Student: The target is the molybdopterin synthase sulfur carrier subunit: MQIKVLYFAKSREVAGVNEQTFELGDGAHTEDLLAQIIAAHPALDSVMKTCVFALNQEYVRPQDKEALKDGDEVAIIPPLSGG

The starting nanobody, numbered sequentially along its chain, is: QVQLVESGGGSVQAGGSLRLSCAASGQTSSLGMMGWFRQAPGKEREGVAALLTEYGVTYYADSVKGRFTVSLDNAKNTVYLQMNSLKPEDTALYYCAALEDWYGFDLDEEDFYYWGQGTQVTVSA

This is the structural model for those sequences.
Amino acid sequence: MQIKVLYFAKSREVAGVNEQTFELGDGAHTEDLLAQIIAAHPALDSVMKTCVFALNQEYVRPQDKEALKDGDEVAIIPPLSGG
Amino acid sequence: QVQLVESGGGSVQAGGSLRLSCAASGQTSSLGMMGWFRQAPGKEREGVAALLTEYGVTYYADSVKGRFTVSLDNAKNTVYLQMNSLKPEDTALYYCAALEDWYGFDLDEEDFYYWGQGTQVTVSA
Repeated sequence: MQIKVLYFAKSREVAGVNEQTFELGDGAHTEDLLAQIIAAHPALDSVMKTCVFALNQEYVRPQDKEALKDGDEVAIIPPLSGG
Repeated sequence: QVQLVESGGGSVQAGGSLRLSCAASGQTSSLGMMGWFRQAPGKEREGVAALLTEYGVTYYADSVKGRFTVSLDNAKNTVYLQMNSLKPEDTALYYCAALEDWYGFDLDEEDFYYWGQGTQVTVSA
């Protein structure tokens, strides 16, 4: 299945791209995607600890195992800090 | 500072709909998250729905998913809660709440700095 990841603010700066498509096996969950994101962008590991993750614009916690579907969109949104 | 004023509460029969509004005034550009809590008689106050004001990302309690929709009109600094397919267990005092800096997206009332007075929603069988 293909998942599109959108990077915003600090996560975009660290990733160096606005978006990226990941290929995952059938039955993958959000935790599998997060592992692949960190493998692709190791500097995001620390940034992502405080990020909000949105699956198709709905909040999911990274520790919650949400099942992914082909064509899903996941946004990586750092917290609003430092005005 | 920020002031929040709720409106739209009332009485409705089960299966009906209501739309709550929460108008924000003051230094509203600093708000990062706005949302709704509710407190039924004899129960603890619980989070219902919220959104991130800049990104439009939403969160819903499991008990209201598919029935309630939270939205924001940035031009009016007003957050709405559209409540459809209402059930008697949705009867509660509904509060608008907001915070400036968010560090996670859960509906922990201790993280919210600004609160409205509440508006009563009563759903009869």

Tutor: All the structures and outcomes we discuss are computed predictions, and none is a measurement.

Student: What does Y103->D in the binder's CDR3 do in the first round?

Tutor: It is computed to be neutral, so the starting design remains the running best. The tyrosine only grazes target P79, and the aspartate grazes target T50 and P79. The ring probably has little contact to lose.

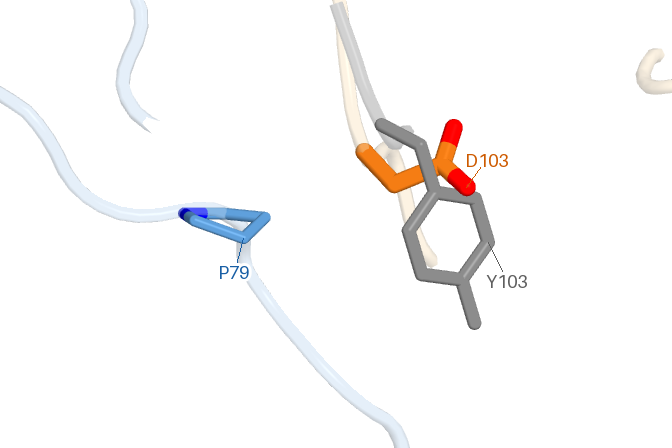
Y103->D near target P79, with the old side chain gray, the new one orange and target residues blue. Each close-up shows one of several predicted models, with close polar atoms joined by dashes; the text follows the consensus of the predictions, so the two can differ.

Student: What about E54->L and V57->H in CDR2, with G104->D in CDR3?

Tutor: That set is computed to be unfavorable and is dropped. Binder V57 normally rests against target A54 and Y59, while the other two positions make only glancing contact. The variant has no reliable placement. A polar histidine may suit the valine's patch poorly, but the replacements cannot be separated.

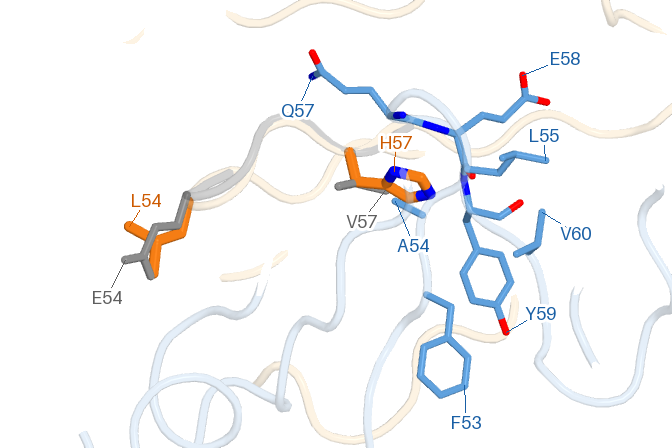
V57->H and E54->L, overlaid on the earlier pose, near target A54, Q57 and Y59.

Student: And D101->G, W102->F and F105->I, all in CDR3?

Tutor: Together they are computed to be favorable, and all three enter the running best. Binder F102 gives up the tryptophan's packing with target V52 and P78, keeps I77, P79 and L80, and adds a backbone-to-backbone hydrogen bond with L80. Binder I105 keeps target Y59 but leaves V52, which binder L52 now covers, and G101 skims target L80 through G82. Smaller residues may let the loop settle closer.

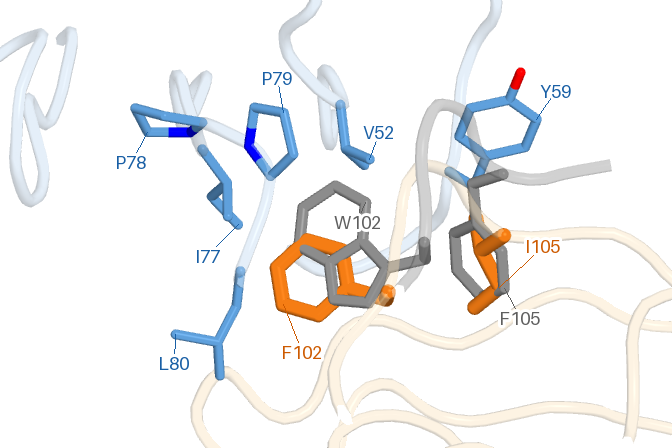
W102->F and F105->I with target V52, Y59 and I77 through L80.

Student: How do V57->I, G101->D and I105->F fare?

Tutor: They are computed to be strongly unfavorable, and none is kept. No trustworthy pose emerges. Binder V57 and I105 both lean on target Y59 in the running best, so enlarging both may crowd it, though losing the flexible glycine could also matter.

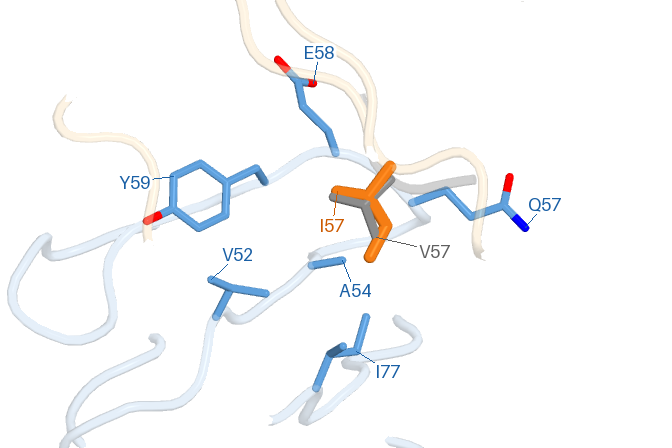
V57->I beside target A54 and Y59.

Student: What happens with S30->N in CDR1, plus G56->Y and T58->A in CDR2?

Tutor: The computed result is about even, and the running best stands. Binder position 30 loses a faint touch on target G82, and position 56 still only brushes target Q57. A58 retains the hydrogen bonds to target Q57 and Y59, which join backbones and so do not require threonine's side chain.

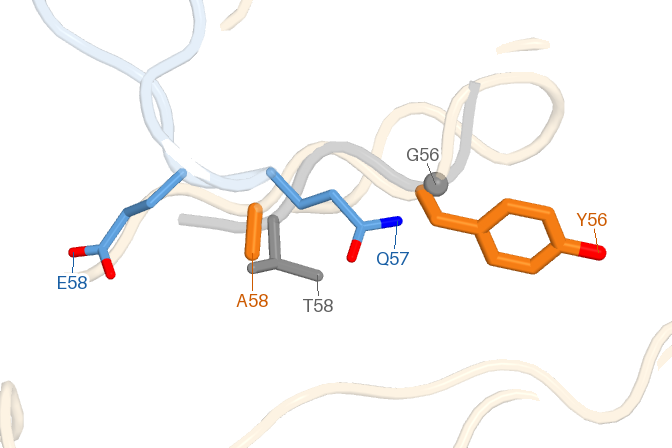
T58->A and G56->Y near target Q57 and E58.

Student: Suppose the binder takes Y55->E, V57->A and G104->R.

Tutor: This is computed to be very unfavorable and is discarded. In the running best, Y55 of CDR2 lies against target F8 and I77, and V57 against target A54 and Y59. The variant cannot be placed with confidence. Putting a charge on one greasy strand patch while trimming the cover of another is a plausible cause.

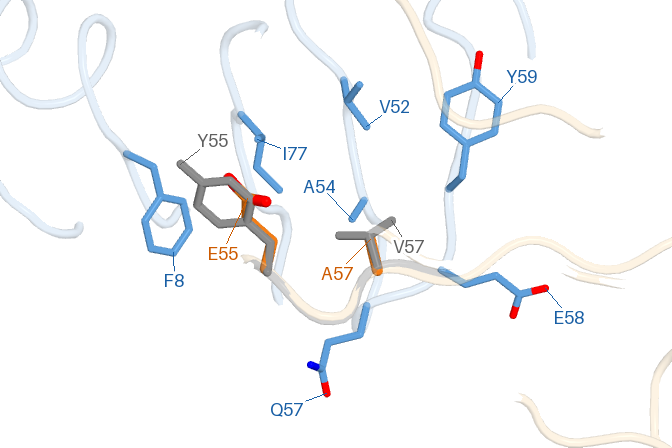
Y55->E and V57->A, overlaid on the earlier pose, with target F8, A54, Y59 and I77.

Student: And L52->D, G104->R and I105->L?

Tutor: Again the round is computed to be strongly unfavorable, so nothing changes. The pose becomes uncertain. Binder L52, in CDR2, had covered target V52, where burying an aspartate would probably be costly, although the other replacements may contribute.

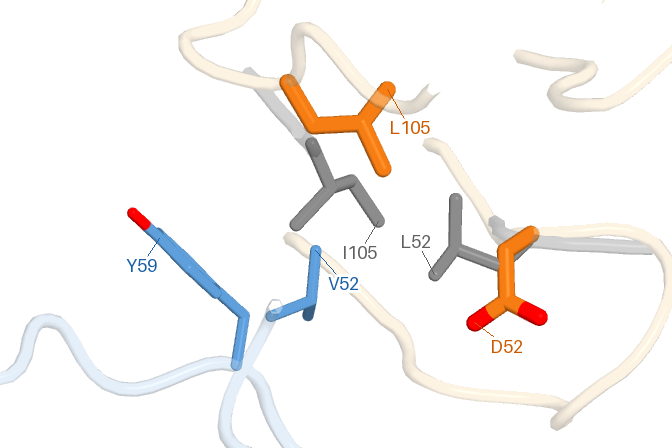
I105->L and L52->D, overlaid on the earlier pose, near target V52 and Y59.

Student: What does E54->V do alone?

Tutor: It is computed to be strongly favorable and joins the running best. The glutamate hardly reaches target L80, whereas the valine nestles against target F8 and I77. Next door, binder Y55 gains packing with target L6 and Q57, plus a backbone hydrogen bond to Q57. A compact nonpolar residue seems to suit this hydrophobic surface and help seat its neighbor.

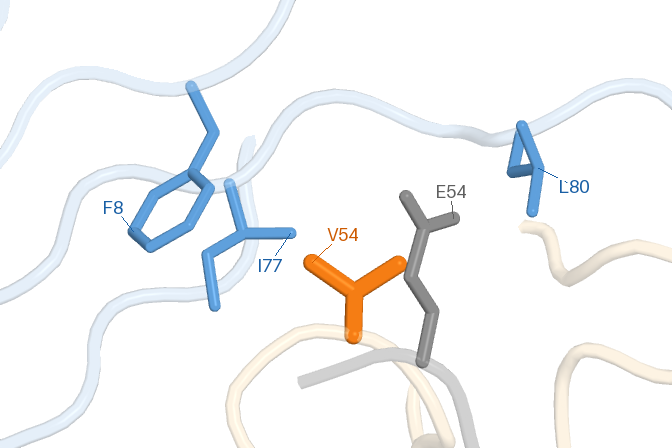
E54->V with target F8, I77 and L80.

Student: How about V54->E, F102->Y and D106->T?

Tutor: The combination is computed to be unfavorable and is set aside. Binder E54 keeps the valine's contacts, Y102 keeps the phenylalanine's, and position 106 in CDR3 has no stable contact either way. The contacts therefore do not explain the drop, though added polarity against nonpolar residues might.

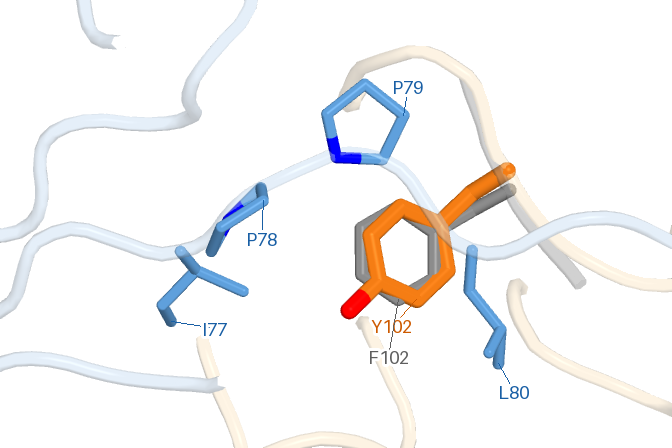
F102->Y beside target I77 through L80.

Student: What comes of Y55->R, E100->Y and F102->M?

Tutor: They are computed to be highly unfavorable, leaving the running best in place. There, binder Y55 touches target L6, F8, Q57, A75 and I77 and hydrogen-bonds to E73, while E100 in CDR3 rests on target G82. The variant lacks a dependable pose, perhaps because the well-packed rings at 55 and 102 disappear together.

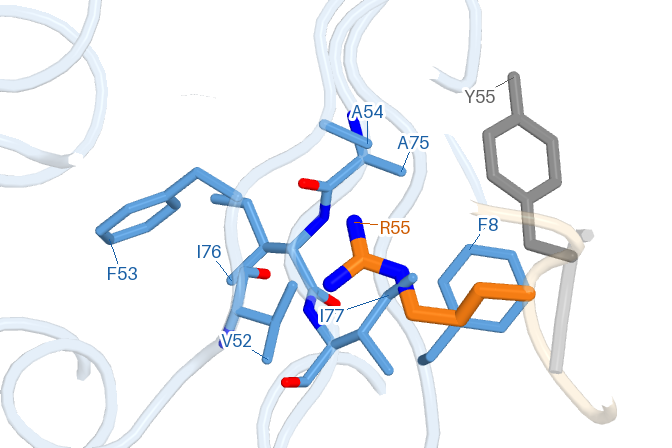
Y55->R, overlaid on the earlier pose, near target F8, A75 and I77.

Student: And E100->D by itself?

Tutor: That is computed to make little difference and is not adopted. Both acids sit against target G82, so the extra methylene appears dispensable.

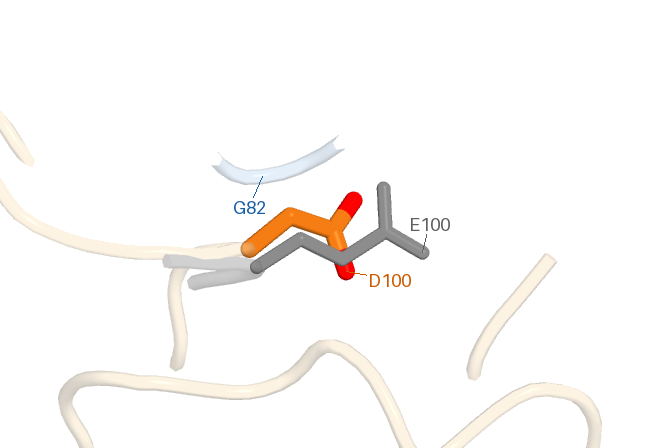
E100->D next to target G82.

Student: What about G104->R by itself?

Tutor: It too is computed to be neutral, and the glycine stays. Either residue just skims target V52, and binder I105 gains packing there without evident benefit. This suggests that the earlier losses involving G104->R owe more to the accompanying replacements.

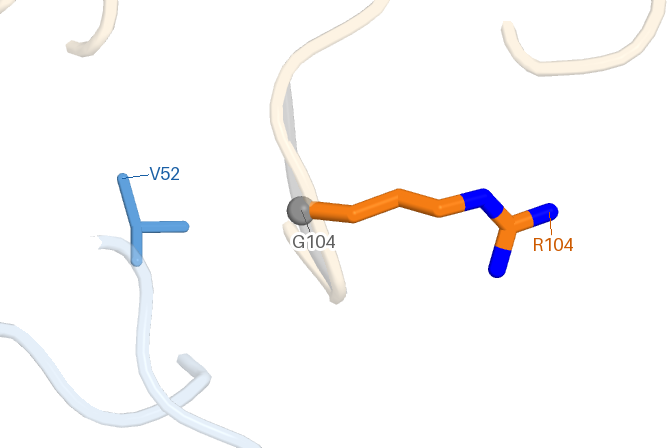
G104->R near target V52.

Student: What does F102->W give?

Tutor: A large unfavorable change is computed, so phenylalanine is retained. Tryptophan still lies against target I77, P79 and L80, and binder I105 picks up target V52, but the backbone hydrogen bond to L80 is gone. The bigger ring probably keeps the two backbones from pairing.

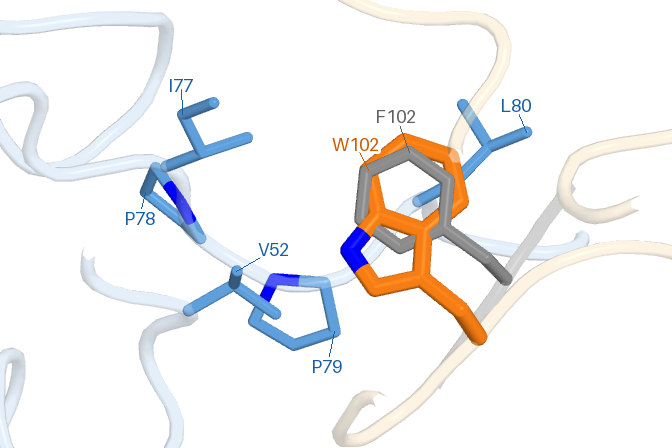
F102->W with target V52 and I77 through L80.

Student: How does the binder respond to L52->N, V54->I and Y55->N?

Tutor: The trio is computed to be strongly unfavorable and goes no further. No convincing pose is found. Two small polar amides replace residues that cover target V52, F8 and I77, which likely weakens the hydrophobic contact. Isoleucine at 54 cannot be judged separately.

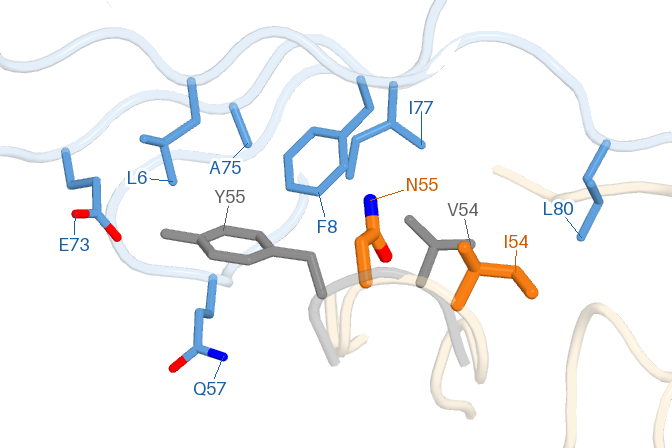
Y55->N and V54->I, overlaid on the earlier pose, near target L6, F8, E73 and I77.

Student: And G101->Y?

Tutor: It is computed to be unfavorable by a wide margin, so G101 remains. The glycine lightly touches target L80, S81 and G82. Tyrosine presses on S81 and G82, and binder Y103 gains target P79, but binder E100 loses G82. Glycine's small size or backbone freedom may be worth more than the added packing.

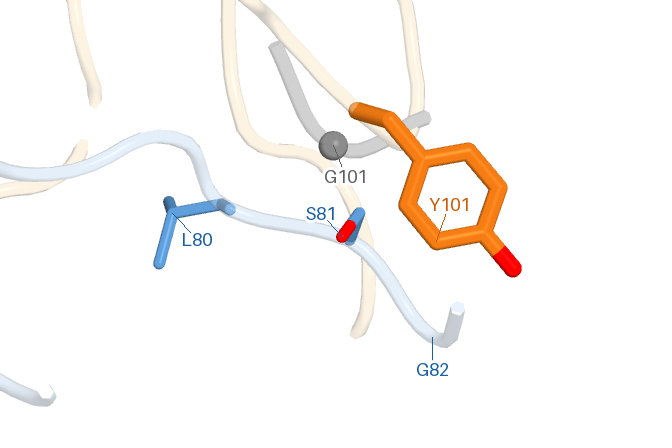
G101->Y beside target L80, S81 and G82.

Student: What about Y55->W, G56->N and G104->I?

Tutor: These are computed to be very unfavorable and are left behind. The variant has no clear placement. Both glycines had only marginal contact, so tryptophan may be misfitting the tyrosine's site, where it also lacks a hydroxyl to offer target E73. Stiffer loops are another possibility.

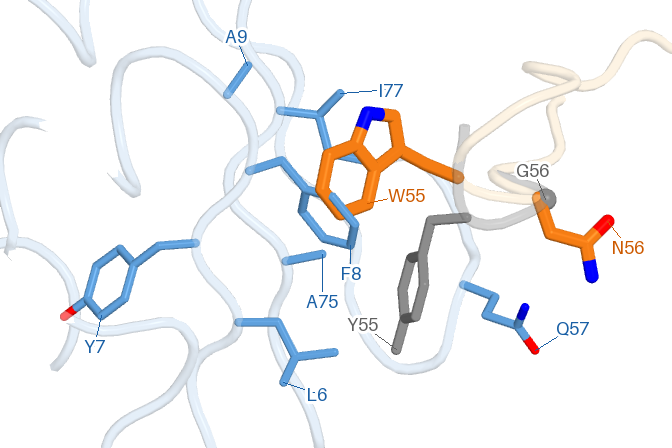
Y55->W and G56->N, overlaid on the earlier pose, with target L6, F8, Q57 and I77.

Student: How do G56->H, E100->D and D106->T turn out?

Tutor: This round is computed to be favorable, and all three pass into the running best. Their own contacts hardly change: binder H56 brushes target Q57, D100 rests on target G82, and T106 makes no lasting contact. Binder Y103 does gain packing on target P79, hinting at a loop adjustment. E100->D was neutral alone, and no single replacement can take the credit.

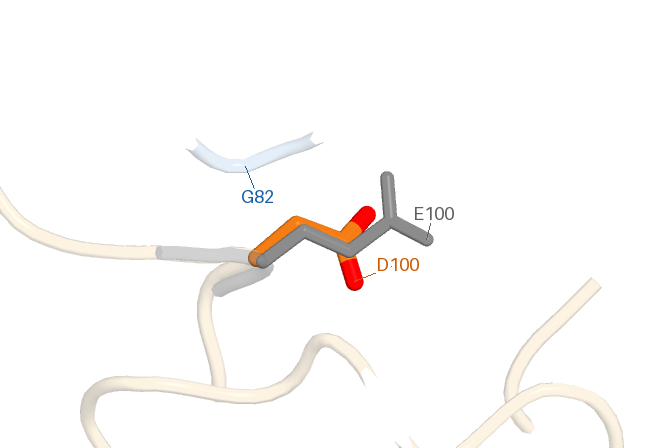
E100->D beside target G82.

Student: And G32->Y in CDR1, with L52->I and G101->D?

Tutor: They are computed to be strongly unfavorable, and the running best holds. Binder G32 had grazed target L80 and L52 had covered target V52, but the new pose is unreliable. Losing G101 is a suspect, as are the bulk at 32 and the altered branching at 52.

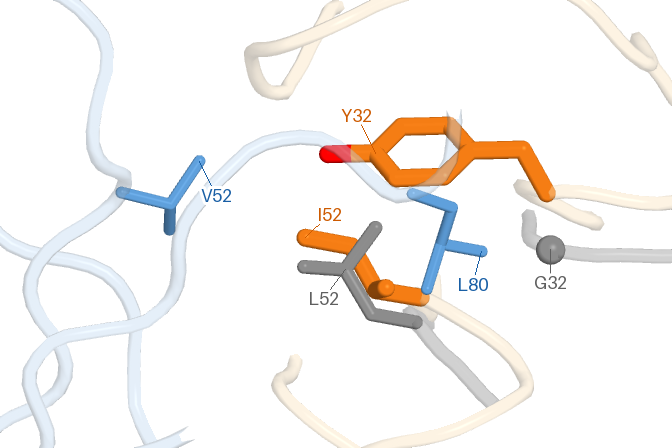
L52->I and G32->Y near target V52 and L80.

Student: What does L52->Y do?

Tutor: It is computed to be highly unfavorable, so leucine stays. Leucine fits against target V52, while the tyrosine variant cannot be positioned reliably. The site may have too little room for the ring.

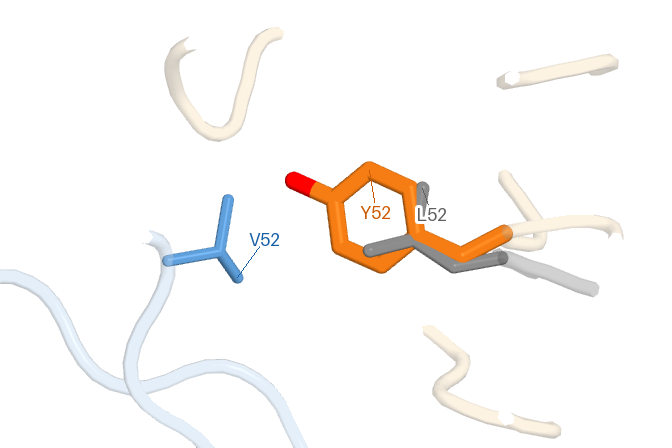
L52->Y next to target V52.

Student: Which design is best overall?

Tutor: The one carrying E54->V, G56->H, E100->D, D101->G, W102->F, F105->I and D106->T. It is computed to be strongly favorable relative to the start, with a confidently predicted interface.

Its sequence is: QVQLVESGGGSVQAGGSLRLSCAASGQTSSLGMMGWFRQAPGKEREGVAALLTVYHVTYYADSVKGRFTVSLDNAKNTVYLQMNSLKPEDTALYYCAALDGFYGITLDEEDFYYWGQGTQVTVSA

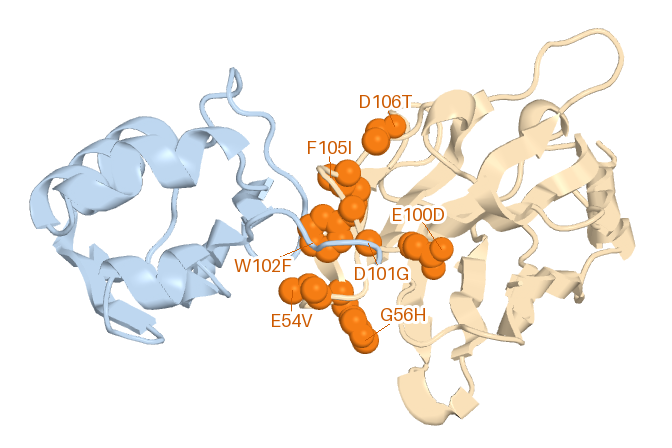
The whole final complex, with the target pale blue, the binder pale orange and side chains that differ from the start as orange spheres.

Student: So what does this target want from a binder?

Tutor: The predictions favor closely fitted hydrophobic cover of its strands by CDR2. That means leucine at 52 against target V52, valine at 54 against target F8 and I77, and valine at 57 against target A54 and Y59. Tyrosine at 55 spans the patch around target F8 and hydrogen-bonds to E73, although positions 55 and 57 are only ever changed alongside others. Binder position 58 pairs with the backbone of target Q57 and Y59, and appears to tolerate alanine. Binder Y59 meets target Y59, and framework K65 forms a salt bridge with target E58, both untested.

In CDR3, they favor glycine at 101, isoleucine at 105 against target Y59, and phenylalanine at 102, which covers target I77, P79 and L80 while allowing the backbone bond to L80. Positions 100, 103 and 104 each tolerate a replacement.

They argue against bigger rings at binder 52, 101 and 102, against glutamate at 54, and, less directly, against charged or small polar residues at 52 and 55.